# Designing a minibinder against a putative cyanobacterial lipoprotein

Our target is a putative lipoprotein from Cyanophyceae, or possibly one domain of it.

Target sequence: MVRVTNPLLQPLLRAIAPLAVLTLAGCSFSVEGLSFGFGNRTLDAEKLETEISQGLTTQTGLATTAVTCPEDKAIEAGNVFSCEAALEGGQTLAIQVTQSDDEGNVNWSADEGLANLRGLISSETLETQIAQGIAEQLNVEATIDCGAPYRILLTGESFNCTATDNSGNSASVAVTAEDDAGNVVWRLQ

Starting binder sequence: MEEIDGDLTEDEAKELMRRFWQAGRLVGMEYEPEPDPDYRTVLLLLRGEDPEERRPVRIRYRRKPPQ

Backbone model:
């Protein structure tokens, strides 16, 4: 499950501090970009779309082609609305946005939208399953790296993860989708 | 092709595979169809002295009984 509301706090601390006031965590906005406060009574949809697109790519690894949010949303604490991310491959991802205050701050989440995607693969889940299988089959404790937090893998498509033990031995793990519902098979290759 | 078929138990076969992994030699593994349900056959690809070579080794072993 991807926690899109808070992942920016950690991955962006080392690289993006000058770009975002506080690492874009929780969809914070820059002071100048949102003209916060009482001179601008609506959310800047274009800026929100950009922040969601960047945060979504960083947090999930899914390639977005566009993010569309409603225009002219009034700034009002507690309001909830939806944006839509178009993904490569033609699927769309619904994003729920909650306004956290009367100053234009928002939190956003893709969790429900992710659950509706066809062929969604969670690397965390897959890494756990592969590590358990390698331990069972080979009696080896390996760390599995499948790359991006998520990917879309449709029937018959494949990608590779890397299995590495504490001694630096490594092997490639081929993962192939059995269906469009996230079920996969894997093998050392 | 090398085959290892000395009436191995499941535990012995897995220990052998673990040793290949620990030696940095195990670079592929695929179970093959096995007509006798009491056995498993696995094809290993092992790295040799040439790091780009993949030497196939087939292991047949007895499965543990169901618990």
């Amino acid at each position: 499950m991807v926690r899109v509301t808070n992942p920016l706090l950690q991955p962006l601390l080392r690289a993006i501090a000058p770009l975002a006031v506080l690492t874009l965590a929780g969809c914070s906005f820059s002071v100048e970009g949102l003209s916060f406060g009482f001179g601008n009574r609506t959310l800047d949809a274009e800026k929100l779309e950009t922040e969601i697109s960047q945060g979504l790519t960083t947090q999930t690894g899914l390639a977005t082609t566009a993010v569309t949010c409603p225009e002219d949303k009034a700034i009002e604490a507690g309001n909830v609305f939806s944006c839509e991310a178009a993904l490569e491959g033609g699927q769309t991802l619904a994003i729920q946005v909650t306004q956290s205050d009367d100053e234009g701050n928002v939190n956003w989440s893709a969790d429900e939208g992710l659950a509706n995607l066809r062929g969604l693969i969670s690397s965390e889940t897959l890494e756990t399953q592969i590590a358990q299988g390698i331990a069972e089959q080979l009696n080896v404790e390996a760390t599995i790296d499948c790359g991006a937090p998520y990917r879309i893998l449709l029937t018959g498509e494949s990608f590779n993860c890397t299995a590495t033990d504490n001694s630096g031995n490594s092997a490639s793990v081929a993962v192939t989708a059995e269906d469009d519902a996230g079920n996969v098979v894997w093998r050392l290759q | 092709m090398e085959e290892i078929d000395g009436d191995l138990t499941e535990d012995e076969a897995k220990e052998l595979m673990r040793r290949f992994w620990q030696a940095g030699r195990l670079v592929g593994m695929e179970y093959e169809p096995e007509p006798d349900p009491d056995y498993r056959t696995v094809l290993l690809l092992l790295r040799g002295e040439d790091p780009e070579e993949r030497r196939p080794v087939r292991i047949r072993y007895r499965r543990k009984p169901p618990q």

Every structure and change in binding here is a computational prediction, not an experimental observation.

## 1. p.Trp21Tyr

We begin in the binder's first helix, where Trp21 lies against the target's Val140, Ala163, Asn169, Ala171 and Leu188 and hydrogen-bonds to Asp165. With tyrosine, predicted affinity falls. The model cannot place this variant reliably, perhaps because a single ring covers too little of the patch.

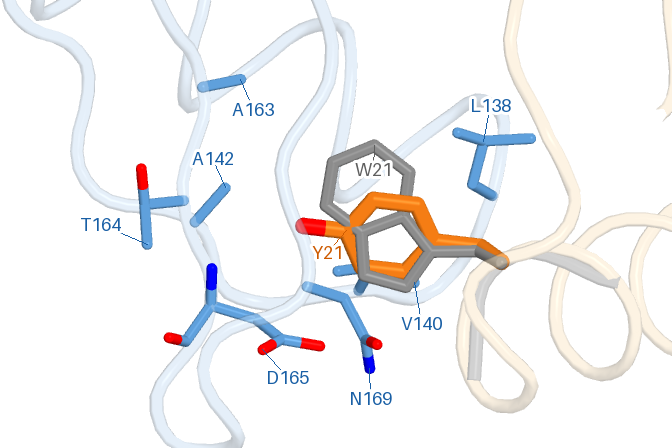
The p.Trp21Tyr edit on the earlier pose near Val140, Ala163 and Asp165, with the old side chain gray, the new one orange and target residues blue. Here and below, any dashes link polar atoms that lie close in one sampled model; a bond that most other predictions lack is treated as absent in the text.

## 2. p.Arg18Val

One turn away, binder Arg18 rests against the target's Asn139 and Val140. Valine is expected to hurt. No dependable pose emerges; a short, branched side chain may miss that loop, and it suits a helix less well.

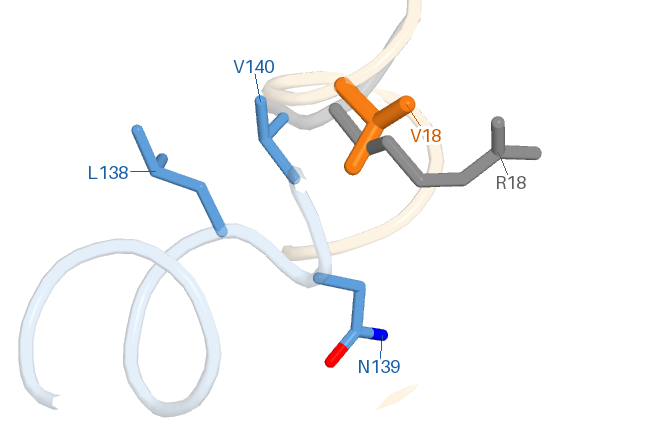
The p.Arg18Val edit beside target Leu138, Asn139 and Val140.

## 3. p.Glu30Leu

On the binder's second strand, Glu30 only grazes target Arg187. The leucine variant is predicted to bind worse. Its placement is uncertain, hinting that a negative charge near that arginine matters despite the light contact.

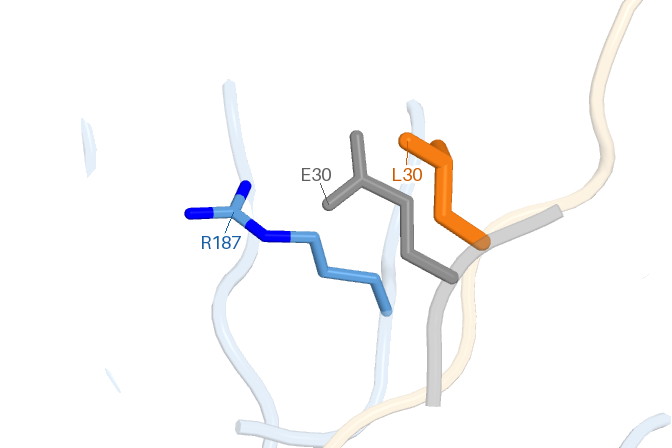
The p.Glu30Leu edit beside target Arg187.

## 4. p.Val27Leu

On the same strand, binder Val27 brushes target Gln189. With leucine, predicted affinity is about unchanged. The new side chain skims Leu188 and Gln189, apparently too lightly to matter. The starting design remains the running best.

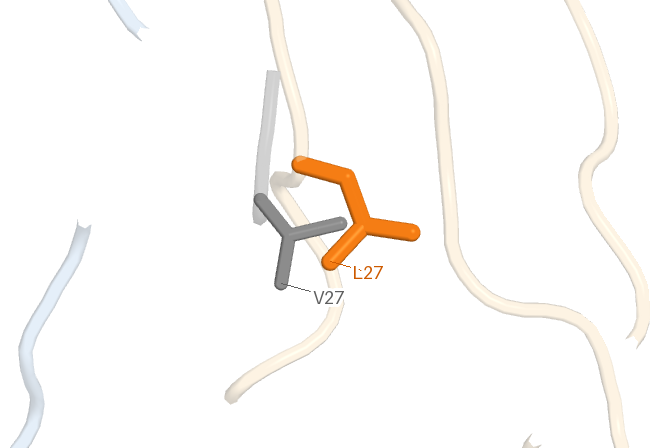
The p.Val27Leu edit, with no target residue near enough to draw.

## 5. p.Tyr31Arg

Farther along, binder Tyr31 leans on target Gln137. With arginine, predicted affinity rises sharply, and this becomes the running best.

Arg31 forms a salt bridge with target Glu136 and a hydrogen bond to Gln137. The pose shifts, so binder Arg40 also pairs with Glu136 and binder Met29 reaches target Trp186. Complementing the acidic Glu136 plausibly explains the gain, even though the binder's own acidic Glu10 now sits near it.

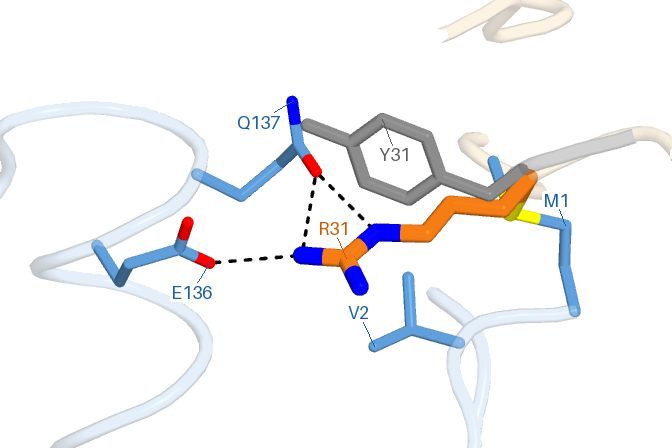
The p.Tyr31Arg edit near target Glu136 and Gln137, with the old binder laid onto the new pose.

## 6. p.Gly28Val + p.Tyr61Gln

Binder Gly28 just reaches target Leu188, while Tyr61, on the fourth strand, hydrogen-bonds to target Gln137. This variant underperforms badly in silico. It has no trustworthy pose. Valine may crowd the strand, or glutamine may replace the ring poorly; we cannot separate the two.

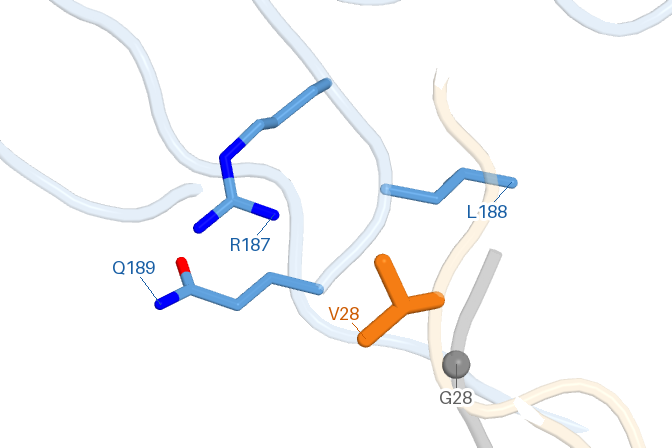
The p.Gly28Val edit beside target Arg187, Leu188 and Gln189.

## 7. p.Lys14Arg + p.Met29Leu

In the first helix, binder Lys14 bonds to the backbone and charged side chain of target Glu136 and touches Gln137 and Asn139. Binder Met29 contacts Gln137, Leu138, Trp186 and Leu188, making a backbone hydrogen bond with the last. The modelled interface improves, and both edits enter the running best.

Arg14 hydrogen-bonds to the backbones of target Ala135 and Glu136, probably capping the end of that helix. Leu29 nestles against Leu138 and Leu188 and keeps the backbone bond. The pose shifts, moving binder Glu10 away from Glu136 but losing the salt bridges to it. Neither edit can take sole credit.

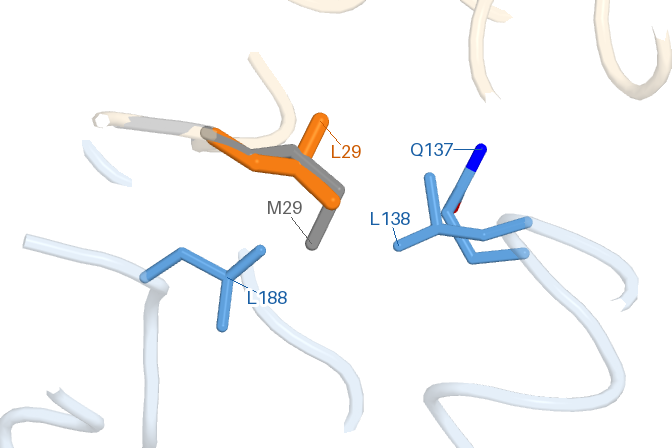
The p.Met29Leu edit near target Gln137, Leu138 and Leu188, with the old binder laid onto the new pose.

## 8. p.Glu10Tyr + p.Lys64Pro

Neither binder Glu10, in the first helix, nor Lys64, in the tail, now touches the target consistently. The pair is expected to hurt considerably.

Yet in the shifted pose, Tyr10 hydrogen-bonds to target Glu136 at both backbone and side chain, binder Arg14 bonds to Asn139, and binder Arg40 regains its salt bridge. Pro64 stays clear of the target. These contacts do not explain the loss.

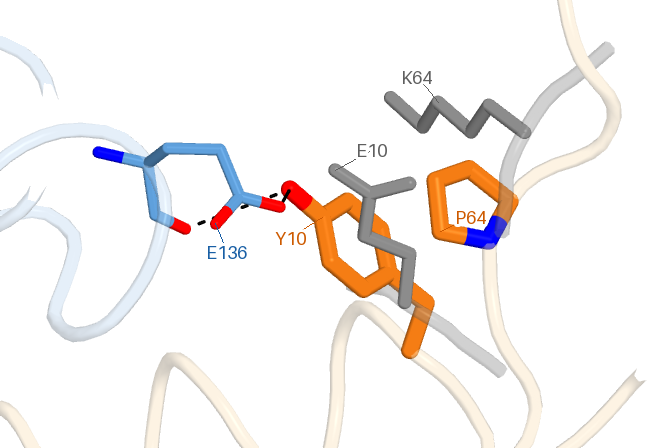
The p.Glu10Tyr + p.Lys64Pro variant, with target Glu136.

## 9. p.Glu10Tyr + p.Tyr61His

Here the edit at binder Glu10, which has no lasting contact, accompanies one at Tyr61, the partner of target Gln137. This variant outperforms the running best in silico, and we carry both edits forward.

Tyr10 hydrogen-bonds to the backbone of target Glu136, and His61 preserves the bond to Gln137. As the pose shifts, binder Arg31 and Arg40 both pair with Glu136 again, and Arg14 bonds to Asn139. This richer polar network may explain the gain. Proline may have been the trouble in variant 8, or histidine may be the help here; tyrosine is never tested alone.

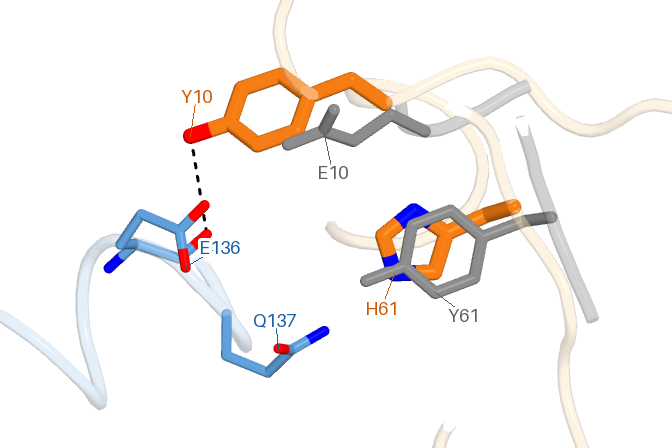
The p.Glu10Tyr + p.Tyr61His edits beside target Glu136 and Gln137.

## 10. p.Trp21Ser

Binder Trp21 still spans the target patch from Val140 to Ala171 and bonds to Asp165. With serine, predicted affinity falls steeply. No convincing complex appears. Serine, like tyrosine, offers a hydroxyl, so the broad indole ring is probably what both lack.

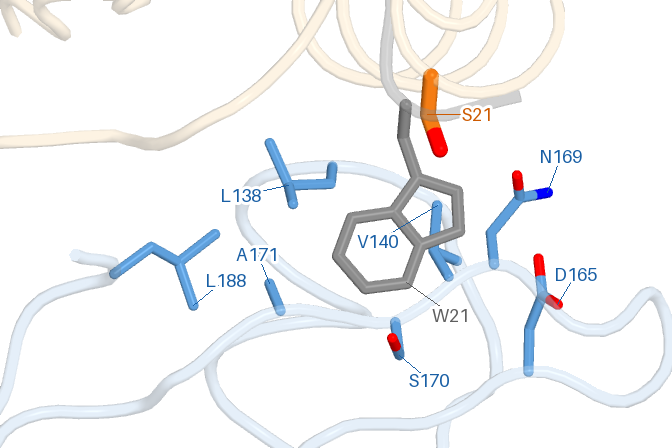
The p.Trp21Ser edit on the earlier pose, near target Val140, Asp165, Asn169 and Ala171.

## 11. p.Arg14Leu + p.Glu30Lys

Binder Arg14 bonds to target Asn139 and the backbones of Ala135 and Glu136, while Glu30 now lies against target Arg187. The variant is predicted to bind much worse. Its pose is unresolved. Leucine cannot make those side-chain bonds and lysine may repel Arg187, so either could be responsible.

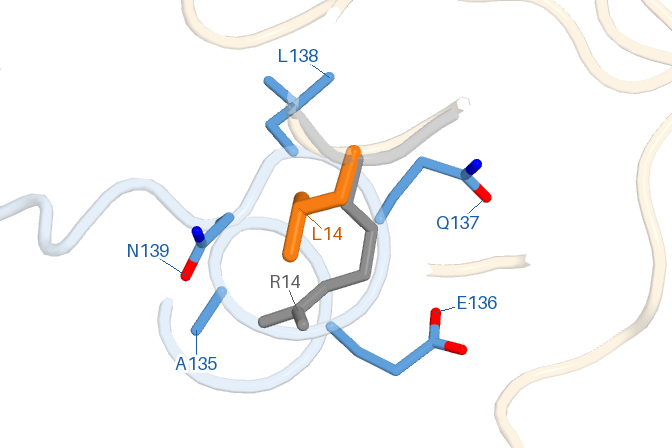
The p.Arg14Leu edit on the earlier pose, near target Ala135, Glu136 and Asn139.

## 12. p.Arg14Gln + p.Glu30Arg

These edits again replace binder Arg14, at the end of the target helix, and Glu30, next to target Arg187. The modelled interface deteriorates severely. No pose is dependable. Glutamine can donate hydrogen bonds but is shorter and neutral, and the other edit again reverses a charge; both are plausible causes.

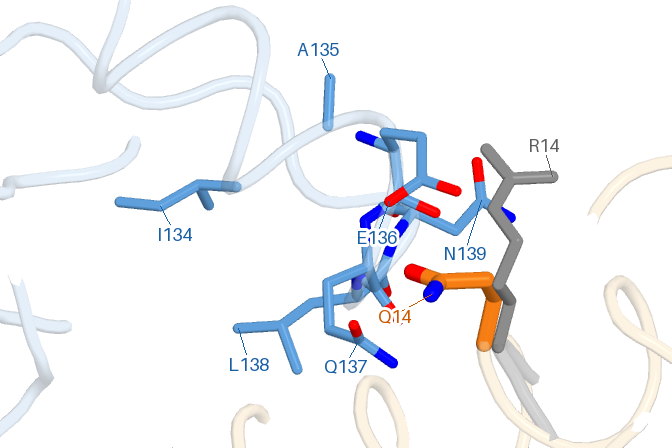
The p.Arg14Gln edit on the earlier pose, near target Ala135, Glu136 and Asn139.

## 13. p.Leu29Glu

Binder Leu29 sits against target Leu138 and Leu188, with a backbone bond to the latter. Glutamate is expected to hurt greatly. The model finds no reliable arrangement, probably because burying a charge against leucines is costly, whereas methionine and leucine suit them.

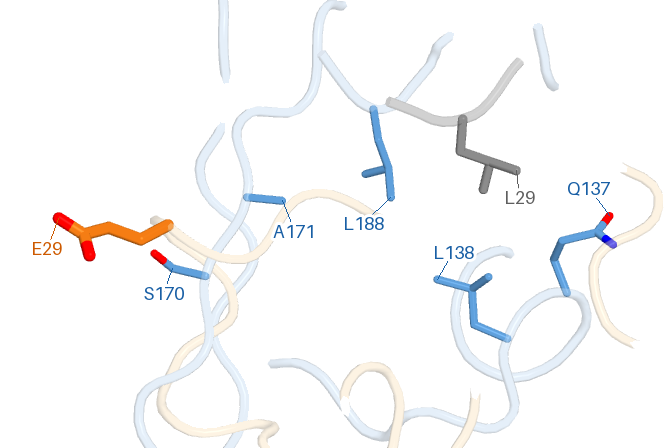
The p.Leu29Glu edit on the earlier pose, near target Leu138 and Leu188.

## 14. p.Glu30Met

Now binder Glu30, the neighbor of target Arg187, changes alone. Predicted affinity falls a long way. The pose is uncertain, as it was with leucine. Both replacements remove the negative charge, suggesting an electrostatic role, although the modelled Glu30 forms no salt bridge.

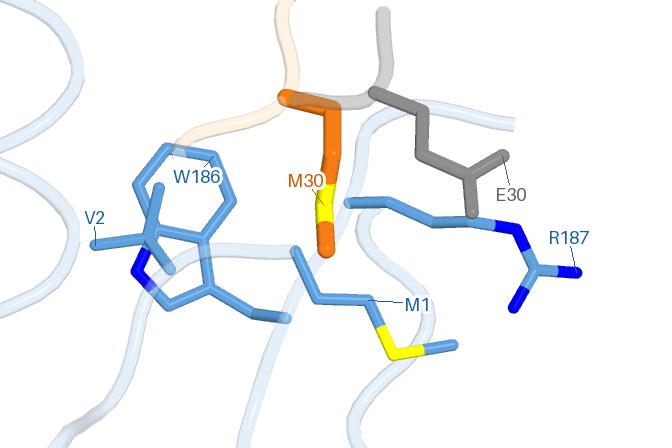
The p.Glu30Met edit on the earlier pose, near target Trp186 and Arg187.

## 15. p.Tyr10Lys + p.Arg14Phe

Binder Tyr10 and Arg14 both hydrogen-bond to the backbone of target Glu136. This pair underperforms heavily in silico. We get no credible pose. Phenylalanine has no side-chain donor, and lysine may not reproduce tyrosine's bond, but their effects are entangled.

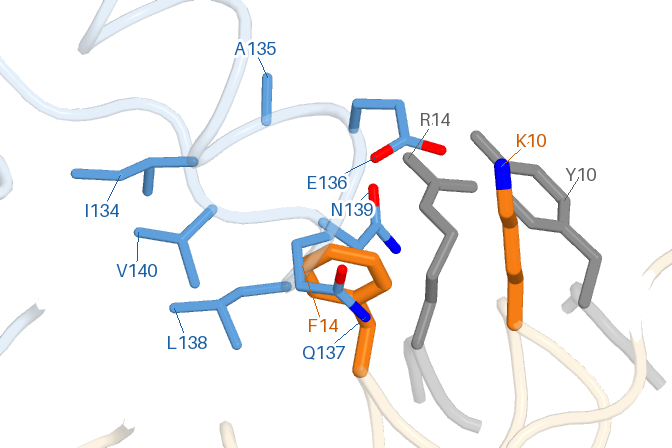
The p.Tyr10Lys + p.Arg14Phe edits on the earlier pose, near target Ala135, Glu136 and Asn139.

## 16. p.Arg18Met + p.Glu30Ala

Binder Arg18 covers target Asn139 and Val140, and Glu30 meets Arg187. The variant is predicted to bind far worse. It cannot be placed with confidence. Losing Glu30 might be enough, so we learn little about methionine at position 18.

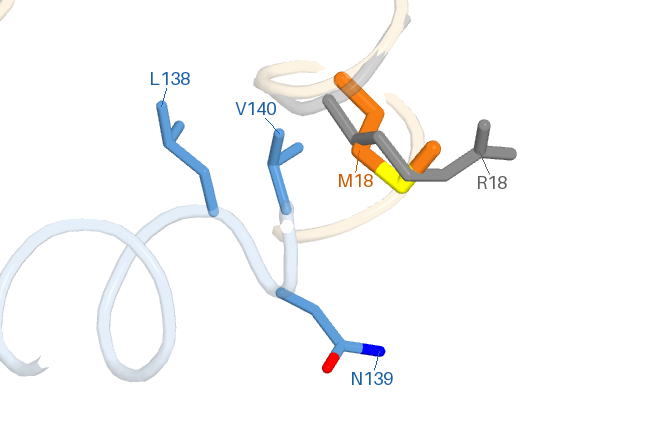
The p.Arg18Met edit beside target Leu138, Asn139 and Val140.

## 17. p.Tyr10Phe + p.Leu29Glu

Binder Tyr10 bonds to the backbone of target Glu136, and Leu29 contacts Leu138 and Leu188. The modelled interface deteriorates markedly. Again there is no reliable pose. Glu29 gives a similarly large loss alone, so we cannot judge the cost of removing tyrosine's hydroxyl.

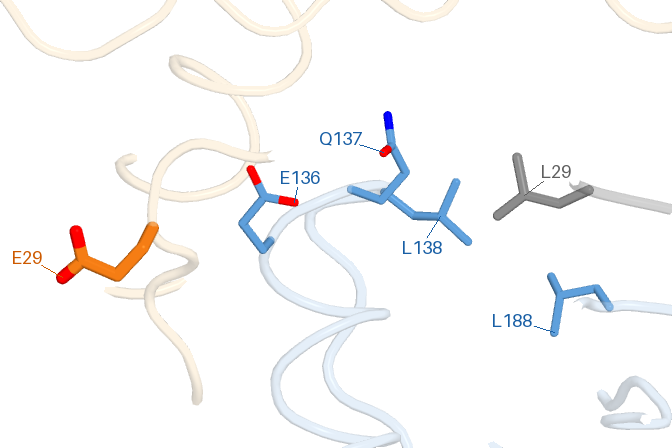
The p.Leu29Glu edit on the earlier pose, near target Leu138 and Leu188.

## 18. p.Gly28Trp

Binder Gly28 lightly touches target Leu188 and Gln189. With tryptophan, predicted affinity falls sharply. The model settles on no clear pose. As may be true for valine, the added bulk could obstruct strand pairing or force a backbone shape that only glycine adopts easily.

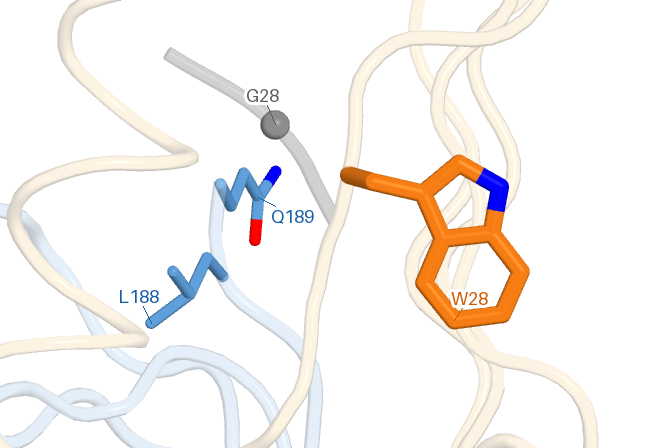
The p.Gly28Trp edit on the earlier pose, near target Leu188 and Gln189.

## What this target wants from a binder

The best design overall is variant 9, carrying p.Glu10Tyr + p.Lys14Arg + p.Met29Leu + p.Tyr31Arg + p.Tyr61His. It is predicted to bind far better than the start, with a confidently modelled interface.

Final binder sequence: MEEIDGDLTYDEARELMRRFWQAGRLVGLEREPEPDPDYRTVLLLLRGEDPEERRPVRIRHRRKPPQ

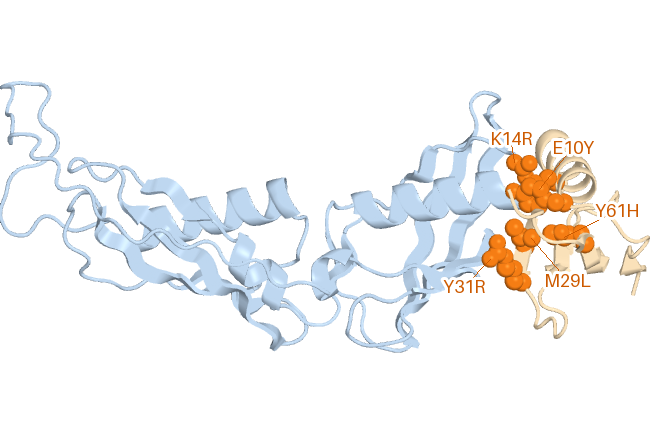
The final complex, with the target pale blue, the binder pale orange and side chains that differ from the start as orange spheres.

The predictions favor positive charges and hydrogen-bond donors around target Ala135, Glu136 and Gln137. Binder Arg31 is the clearest single gain, supported by Arg40. Tyr10, Arg14 and His61 complete the network, though each arrives alongside another edit.

They also favor nonpolar cover nearby: binder Trp21 across the Val140 and Ala171 patch, bonded to Asp165, and Leu29 against target Leu138 and Leu188, with its backbone paired to Leu188. Binder Met17 and Leu26 also cover Leu138 but are untested. Arg18 appears worth keeping over the target's Asn139–Val140 loop, as does acidic Glu30 beside target Arg187.

The predictions argue against shrinking binder Trp21 or Arg18, putting an acid at 29, removing the acid at 30 and adding bulk at Gly28. Neutral residues at 14 and proline at 64 are suspect too, but only on the evidence of paired edits.